# Tuning a minibinder against a Flavobacterium phosphopantetheinyl transferase

The target is a Flavobacterium protein of the 4'-phosphopantetheinyl transferase superfamily, possibly a single domain of it. The binding site spans helices, strands and loops, mixing aromatic side chains with polar and often positively charged ones.

Target sequence: MIGNDIVDLALAKKQSNWRRKGYLEKIFTQQEQHLINNTQNPNLMVWNLWSRKEAAYKIYNRETSIRAFIPLQLECSYESENIGTVSCRGFEYFTKTVLSEDFVYTIAVSQQDLFKTIAAIVIEDKIIKVDGIPFLENQNSSFKRVVSITHHGRFWKGIALKFEY

Starting binder, 89 residues: QKLGLTKEELAELKKIKDEYFKSDDDFDEFFAEIKDFVKKNGPYASLGDIVEALKELLKKFASKPISQDDLSFLFDLMRPFKFGYDFDQ

Predicted starting complex, target first:
């Protein structure tokens, strides 16, 4: 399935002090902390890895209906600033990340070939929620299309599968 | 895993309670409501949703406007709940 997460980097800098003692250990594995501590831009790495965990967790939750687990069970395999995987309790998710000076944006999929079936949606598109899960509304009685929506500060992003699910 | 509130986090939380809340009951209700919001909305609550919920609940329960530094502490404290983290462990 699909998930996404966006981080407004300027706003995140105001809203979060991730350098606070003990904080990284709550969210990030030792391997991820090593990545954060050994990059020229630790702040960007923190939000890069965070966005991957968030995007993957949306898939994990939607597919399993599980909402109770510890963030350290979502482990990123980094690969590069733009590509990686996230493992969680025997599941593996594939991530693509776009970086800019203003934001970090990650899309996650349950299968690699889903990346080519993703279409962007805009804030004007009509979204309905069924049991809290967002779906794209359309007038042509197609089956429900899976969507993922994220917003932070200046940014709103939505994605949908091109095909019915 | 053994993830709970550190001694430093508990001390900062007590300072926030003493500064911004009239009573322990008001603080306890505020804290329970924000925890519940994050757990219920989990993967579907964006960073923006968490900040908005914190601000709304602070308007309801706090005796005065919260500083940016104290808001930042609460925001960071709440984020692990998105992944089912329990502050009492």

Every structure here is a model of the complex, and every outcome is a prediction rather than a measurement. Each design mutates the baseline, the best binder so far, and is compared with it. Mutated positions always belong to the binder.

## 1. What do Y to K at position 44, P to S at 80 and F to A at 83 do?

Prediction: The design ranks lower. In helix 4, F83 lies against target W50, K53, E54, Y57, P71 and L74, while alanine reaches only P71. S80 loses target I27, and K44 trades target N61, I133 and P134 for a hydrogen bond to the G132 backbone. Lost packing is a likely cause, though no single mutation can be blamed.

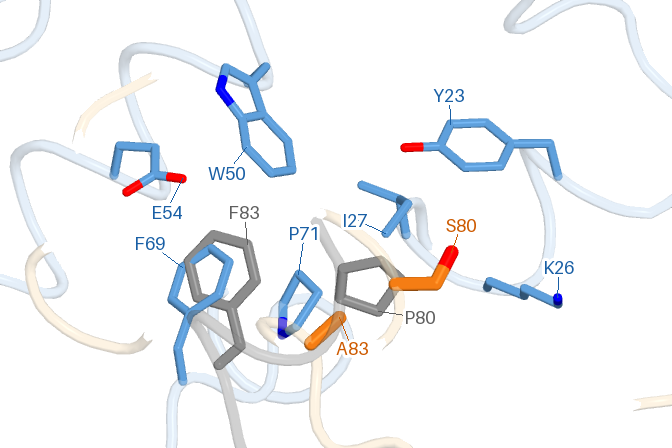
F to A at 83 and P to S at 80 near target I27, W50 and P71, with old side chains gray, new ones orange and target residues blue. These views use one predicted model apiece and draw its polar contacts as dashes; the text goes by what most predictions agree on, which may be fewer bonds.

## 2. What about L to H at position 47?

Prediction: This mutation is deleterious. L47, in helix 3, nestles against target V7, W50 and H152. Histidine keeps H152 and hydrogen-bonds to target D5, which apparently does not repay the lost hydrophobic contact.

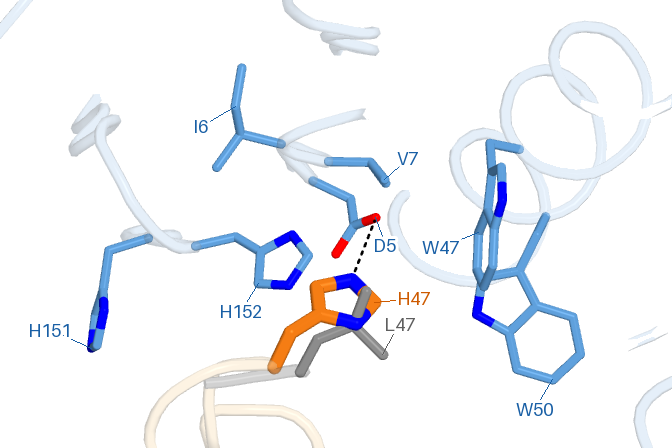
L to H at 47, with target D5, V7, W50 and H152.

## 3. How does S to M at position 72 fare?

Prediction: It ranks lower. S72, in helix 4, hydrogen-bonds to the backbone of target Q15. The methionine variant cannot be placed reliably, so crowding by the longer side chain is only a guess.

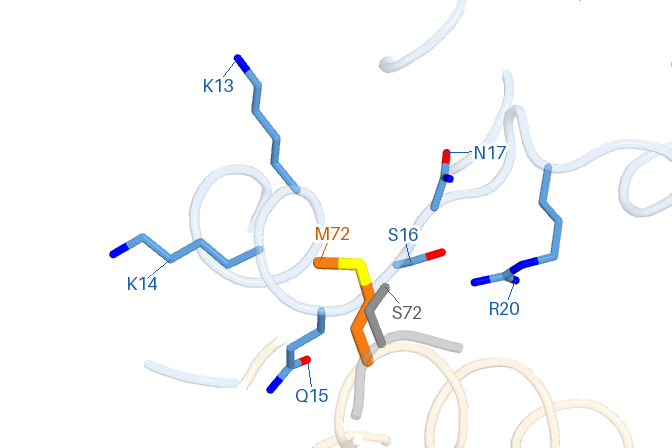
S to M at 72, with target Q15, N17 and R20.

## 4. What follows from L to I at position 47, F to Y at 83 and Y to M at 85?

Prediction: The combination is strongly deleterious. L47 and F83 both pack against target W50, while loop residue Y85 only grazes target F69 and P71. No dependable complex emerges. These hydrophobic contacts may be sensitive even to altered branching or an added hydroxyl.

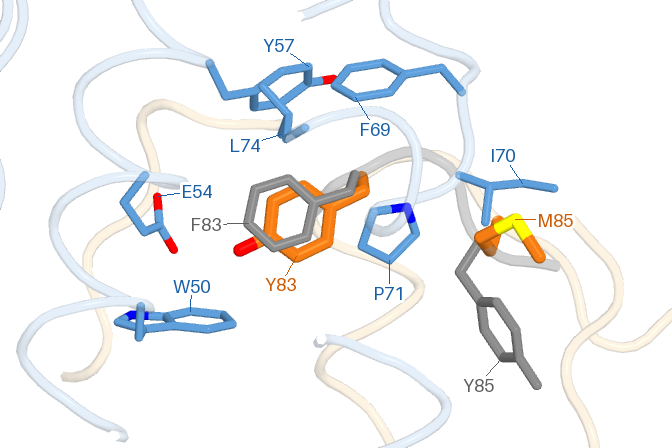
F to Y at 83 and Y to M at 85, overlaid on the baseline pose near target W50, F69 and P71.

## 5. What do K to E at position 39, R to Y at 79 and Y to T at 85 change?

Prediction: Together they rank lower. In helix 4, Y79 keeps arginine's contacts with target Y23 and W50 but loses S16 and W47. The E39 backbone bonds to target R67, and T85 packs against target F69. Losing a flexible, positive side chain at 79 may outweigh such gains.

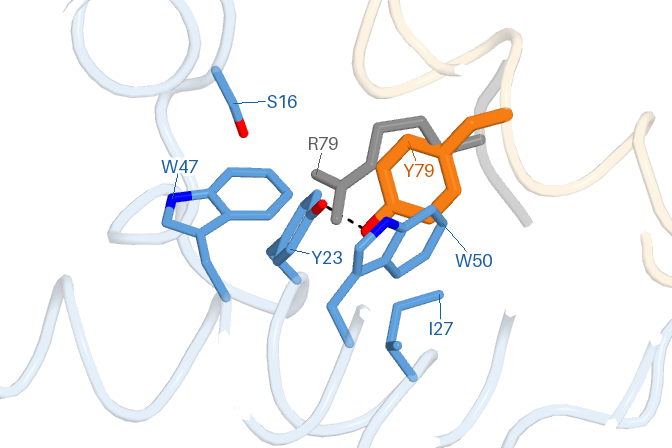
R to Y at 79, with target S16, Y23, W47 and W50.

## 6. What about E to F at position 9, K to F at 40 and Q to H at 68?

Prediction: This design ranks far lower. In the baseline, E9 in helix 1 forms a salt bridge with target K26, the K40 backbone bonds to target R67, and Q68 bonds to the target K14 backbone. The variant's placement is uncertain, but phenylalanine cannot supply that salt bridge.

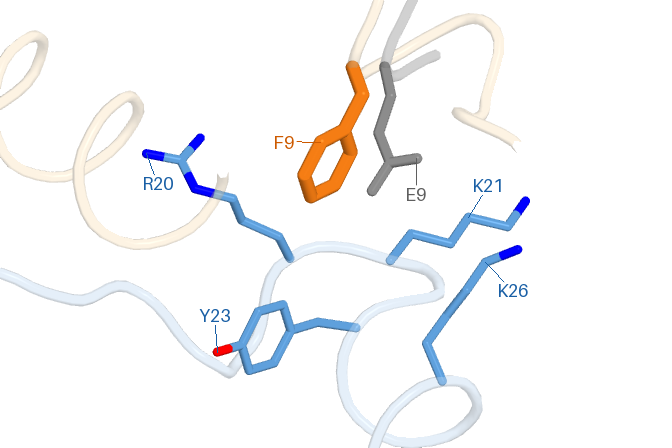
E to F at 9, with target R20, Y23 and K26.

## 7. How do K to F at position 40, S to I at 72 and F to V at 83 fare?

Prediction: They are strongly deleterious. Isoleucine lacks serine's hydroxyl for bonding to target Q15, and valine is probably too short to span target W50, Y57 and P71 as F83 does. With no trustworthy pose, both explanations remain inferences.

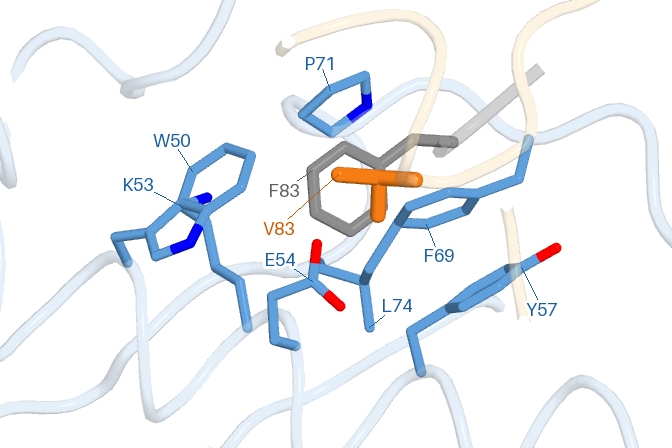
F to V at 83, with target W50, Y57 and P71.

## 8. What does Q to M at position 68 do?

Prediction: The mutant ranks lower. Glutamine in helix 4 hydrogen-bonds to the target K14 backbone, which suits its amide; methionine merely brushes that residue. A new bond from binder S72 to the target N17 backbone apparently does not compensate.

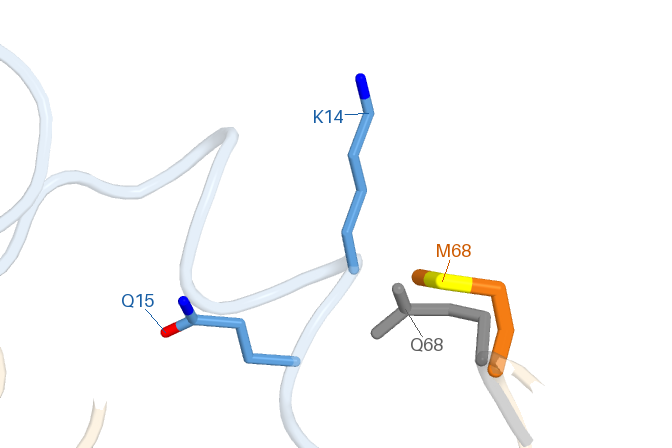
Q to M at 68, with target K14 and Q15.

## 9. What happens with Y to E at position 44?

Prediction: The mutation is beneficial and enters the baseline. This helix 2 position gives up a hydrogen bond to target N61 and packing against I133 and P134, gaining a salt bridge with target R62. Charge pairing seems worth more here than the ring. The lysine in design 1 could not offer it.

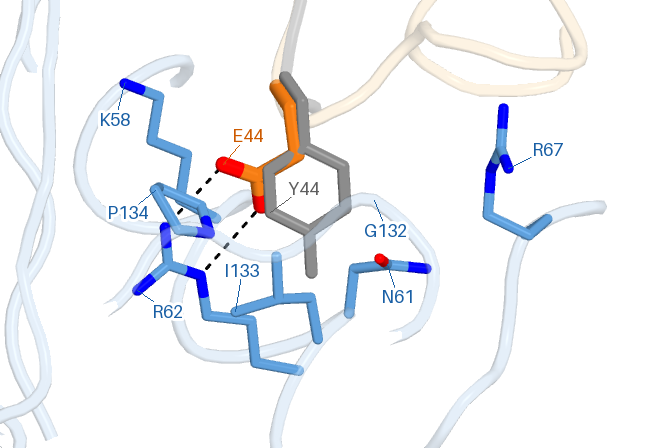
Y to E at 44, with target N61, R62, I133 and P134.

## 10. What happens with S to E at position 46?

Prediction: The design ranks far lower. Loop residue S46 sits against target T150 and H151, hydrogen-bonding to both the backbone and side chain of H151. Glutamate yields no reliable arrangement, plausibly because it is too long for this close fit.

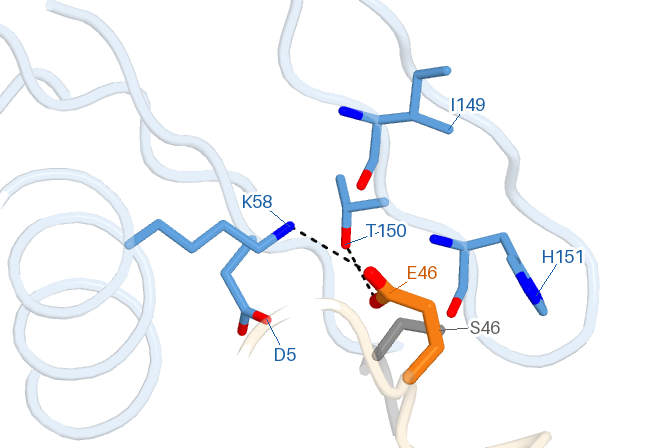
S to E at 46, with target D5, T150 and H151.

## 11. What do G to E at position 42, D to Q at 69 and G to W at 84 bring?

Prediction: The set is deleterious. Unlike the glycine, W84 packs against target Y57 and F69, and its backbone bonds to target E54. E42 only skims target H151, and Q69 has no lasting contact. The binder also sits differently, so the added packing may come at the expense of the overall fit.

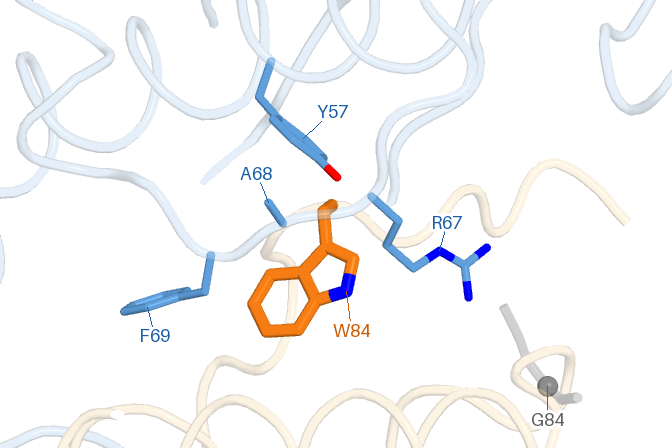
G to W at 84 near target Y57 and F69, with the old binder overlaid on the new pose.

## 12. What about I to L at position 66, S to A at 72 and F to V at 87?

Prediction: The effect is neutral, and the baseline stays. Loop positions 66 and 87 have no steady target partner before or after. A72 loses serine's hydrogen bonds to the backbones of target Q15 and N17, suggesting that they are dispensable.

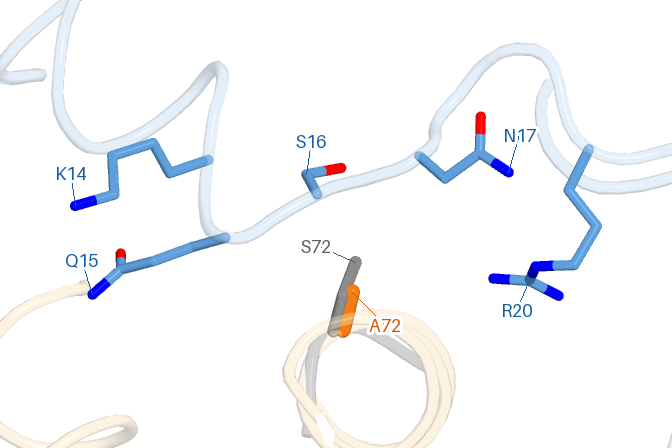
S to A at 72, with target Q15, S16 and N17.

## 13. How do E to R at position 9, L to F at 47 and F to I at 73 fare?

Prediction: They rank far lower. Arginine reverses the charge that pairs with target K26, phenylalanine adds bulk where leucine meets target V7, W50 and H152, and isoleucine replaces the ring against target R20. Any of these could contribute, and the modeled complex is too uncertain to say which.

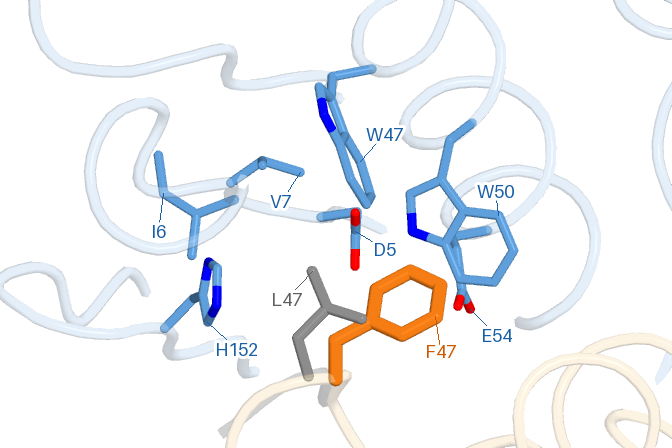
L to F at 47, overlaid on the baseline pose near target V7, W50 and H152.

## 14. What does K to N at position 82 do?

Prediction: It is neutral and is not carried forward. K82, in helix 4, makes a salt bridge with target E54 and a backbone hydrogen bond to target Y57. Asparagine holds no steady contact, so the contacts do not explain the similar ranking.

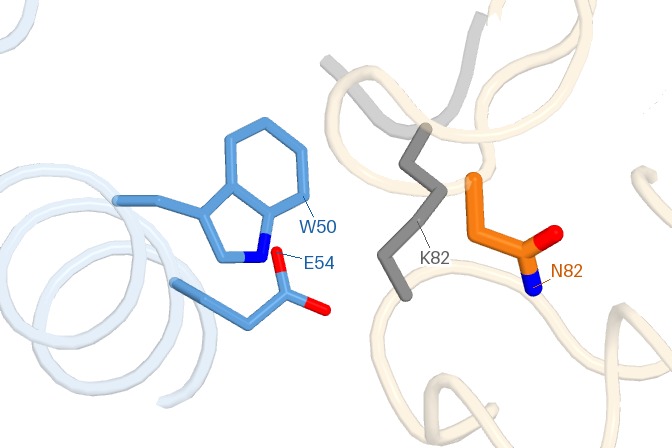
K to N at 82, with target W50 and E54.

## 15. What follows from F to S at position 75?

Prediction: This change is deleterious. The helix 4 ring covers target Q15 and S16, whereas serine hardly reaches Q15. Binder S46 also loses some contact with target H151, and binder L47 leaves target V7 while gaining A12 and W47. The ring may help seat neighboring parts of the interface.

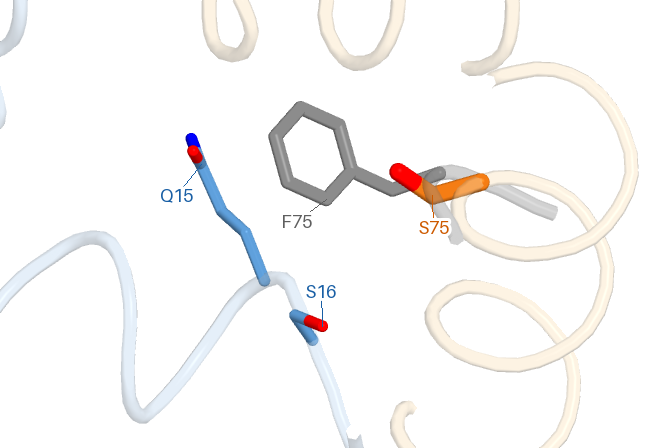
F to S at 75, with target Q15 and S16.

## 16. What about F to L at position 73, R to K at 79 and P to V at 80?

Prediction: The design ranks higher and becomes the baseline. L73 still meets target R20, and K79 preserves arginine's contacts, including hydrogen bonds to target S16 and Y23. V80 extends proline's packing against target K26 and I27 to Y23 and F69. Broader packing and removing a proline from helix 4 may both help, but no mutation is tested alone.

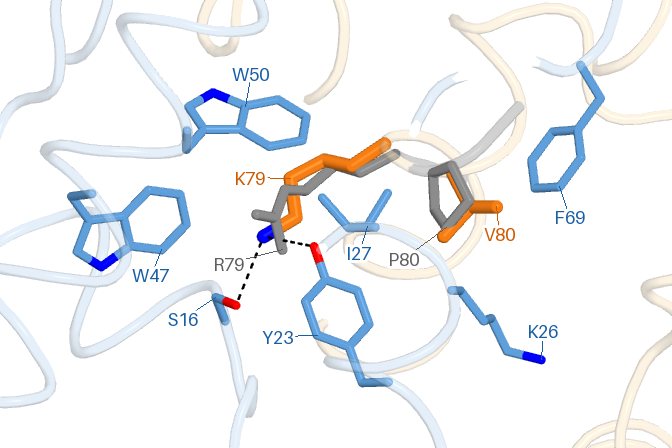
R to K at 79 and P to V at 80, with target S16, Y23, I27 and F69.

## 17. What do G to K at position 4, S to A at 72 and F to M at 81 change?

Prediction: The trio is beneficial and is kept. Loop residue K4 loses glycine's backbone bond to target K26, A72 loses serine's current bond to target R20, and position 81 still has no steady partner. Gains appear elsewhere: binder Q1 meets target I70, binder L3 shifts from target F69 to K26, and binder Y85 bonds to the K26 backbone. The benefit may be indirect, since the mutated residues' own contacts do not explain it.

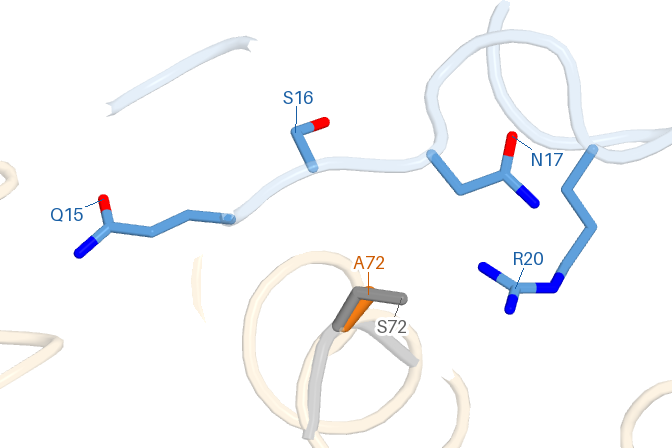
S to A at 72, with target Q15, N17 and R20.

## What does this target want from a binder?

Design 17 is the overall best and is predicted to rank far above the start. It carries K4, E44, A72, L73, K79, V80 and M81.

Final sequence: QKLKLTKEELAELKKIKDEYFKSDDDFDEFFAEIKDFVKKNGPEASLGDIVEALKELLKKFASKPISQDDLALLFDLMKVMKFGYDFDQ

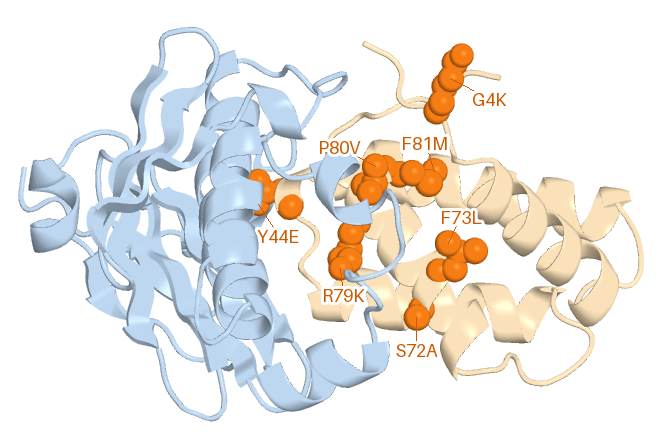
The final complex, with the target pale blue, the binder pale orange and side chains that differ from the start as orange spheres.

The predictions favor a hydrophobic center: leucine at 47 against target V7, W50 and H152, and phenylalanine at 75 over target Q15 and S16. Combined mutations also point, less directly, to phenylalanine at 83 among target W50, Y57 and P71, and valine at 80 against target Y23 and I27.

Around that center, they favor glutamate at 44 for target R62, serine at 46 for target H151, and glutamine at 68 for the target K14 backbone. More tentatively, they favor an acid at 9 and a flexible, positive side chain at 79. Binder D76 bonds to target S16, N17 and R20 in both the starting and final models but is untested, while the K82 salt bridge appears expendable.

The predictions disfavor histidine at 47, glutamate at 46 and serine at 75, and every design that replaces L47 or F83 ranks lower. Position 72 seems to need a small side chain more than a hydrogen bond: designs with alanine hold level or rise, while those with methionine or isoleucine fall.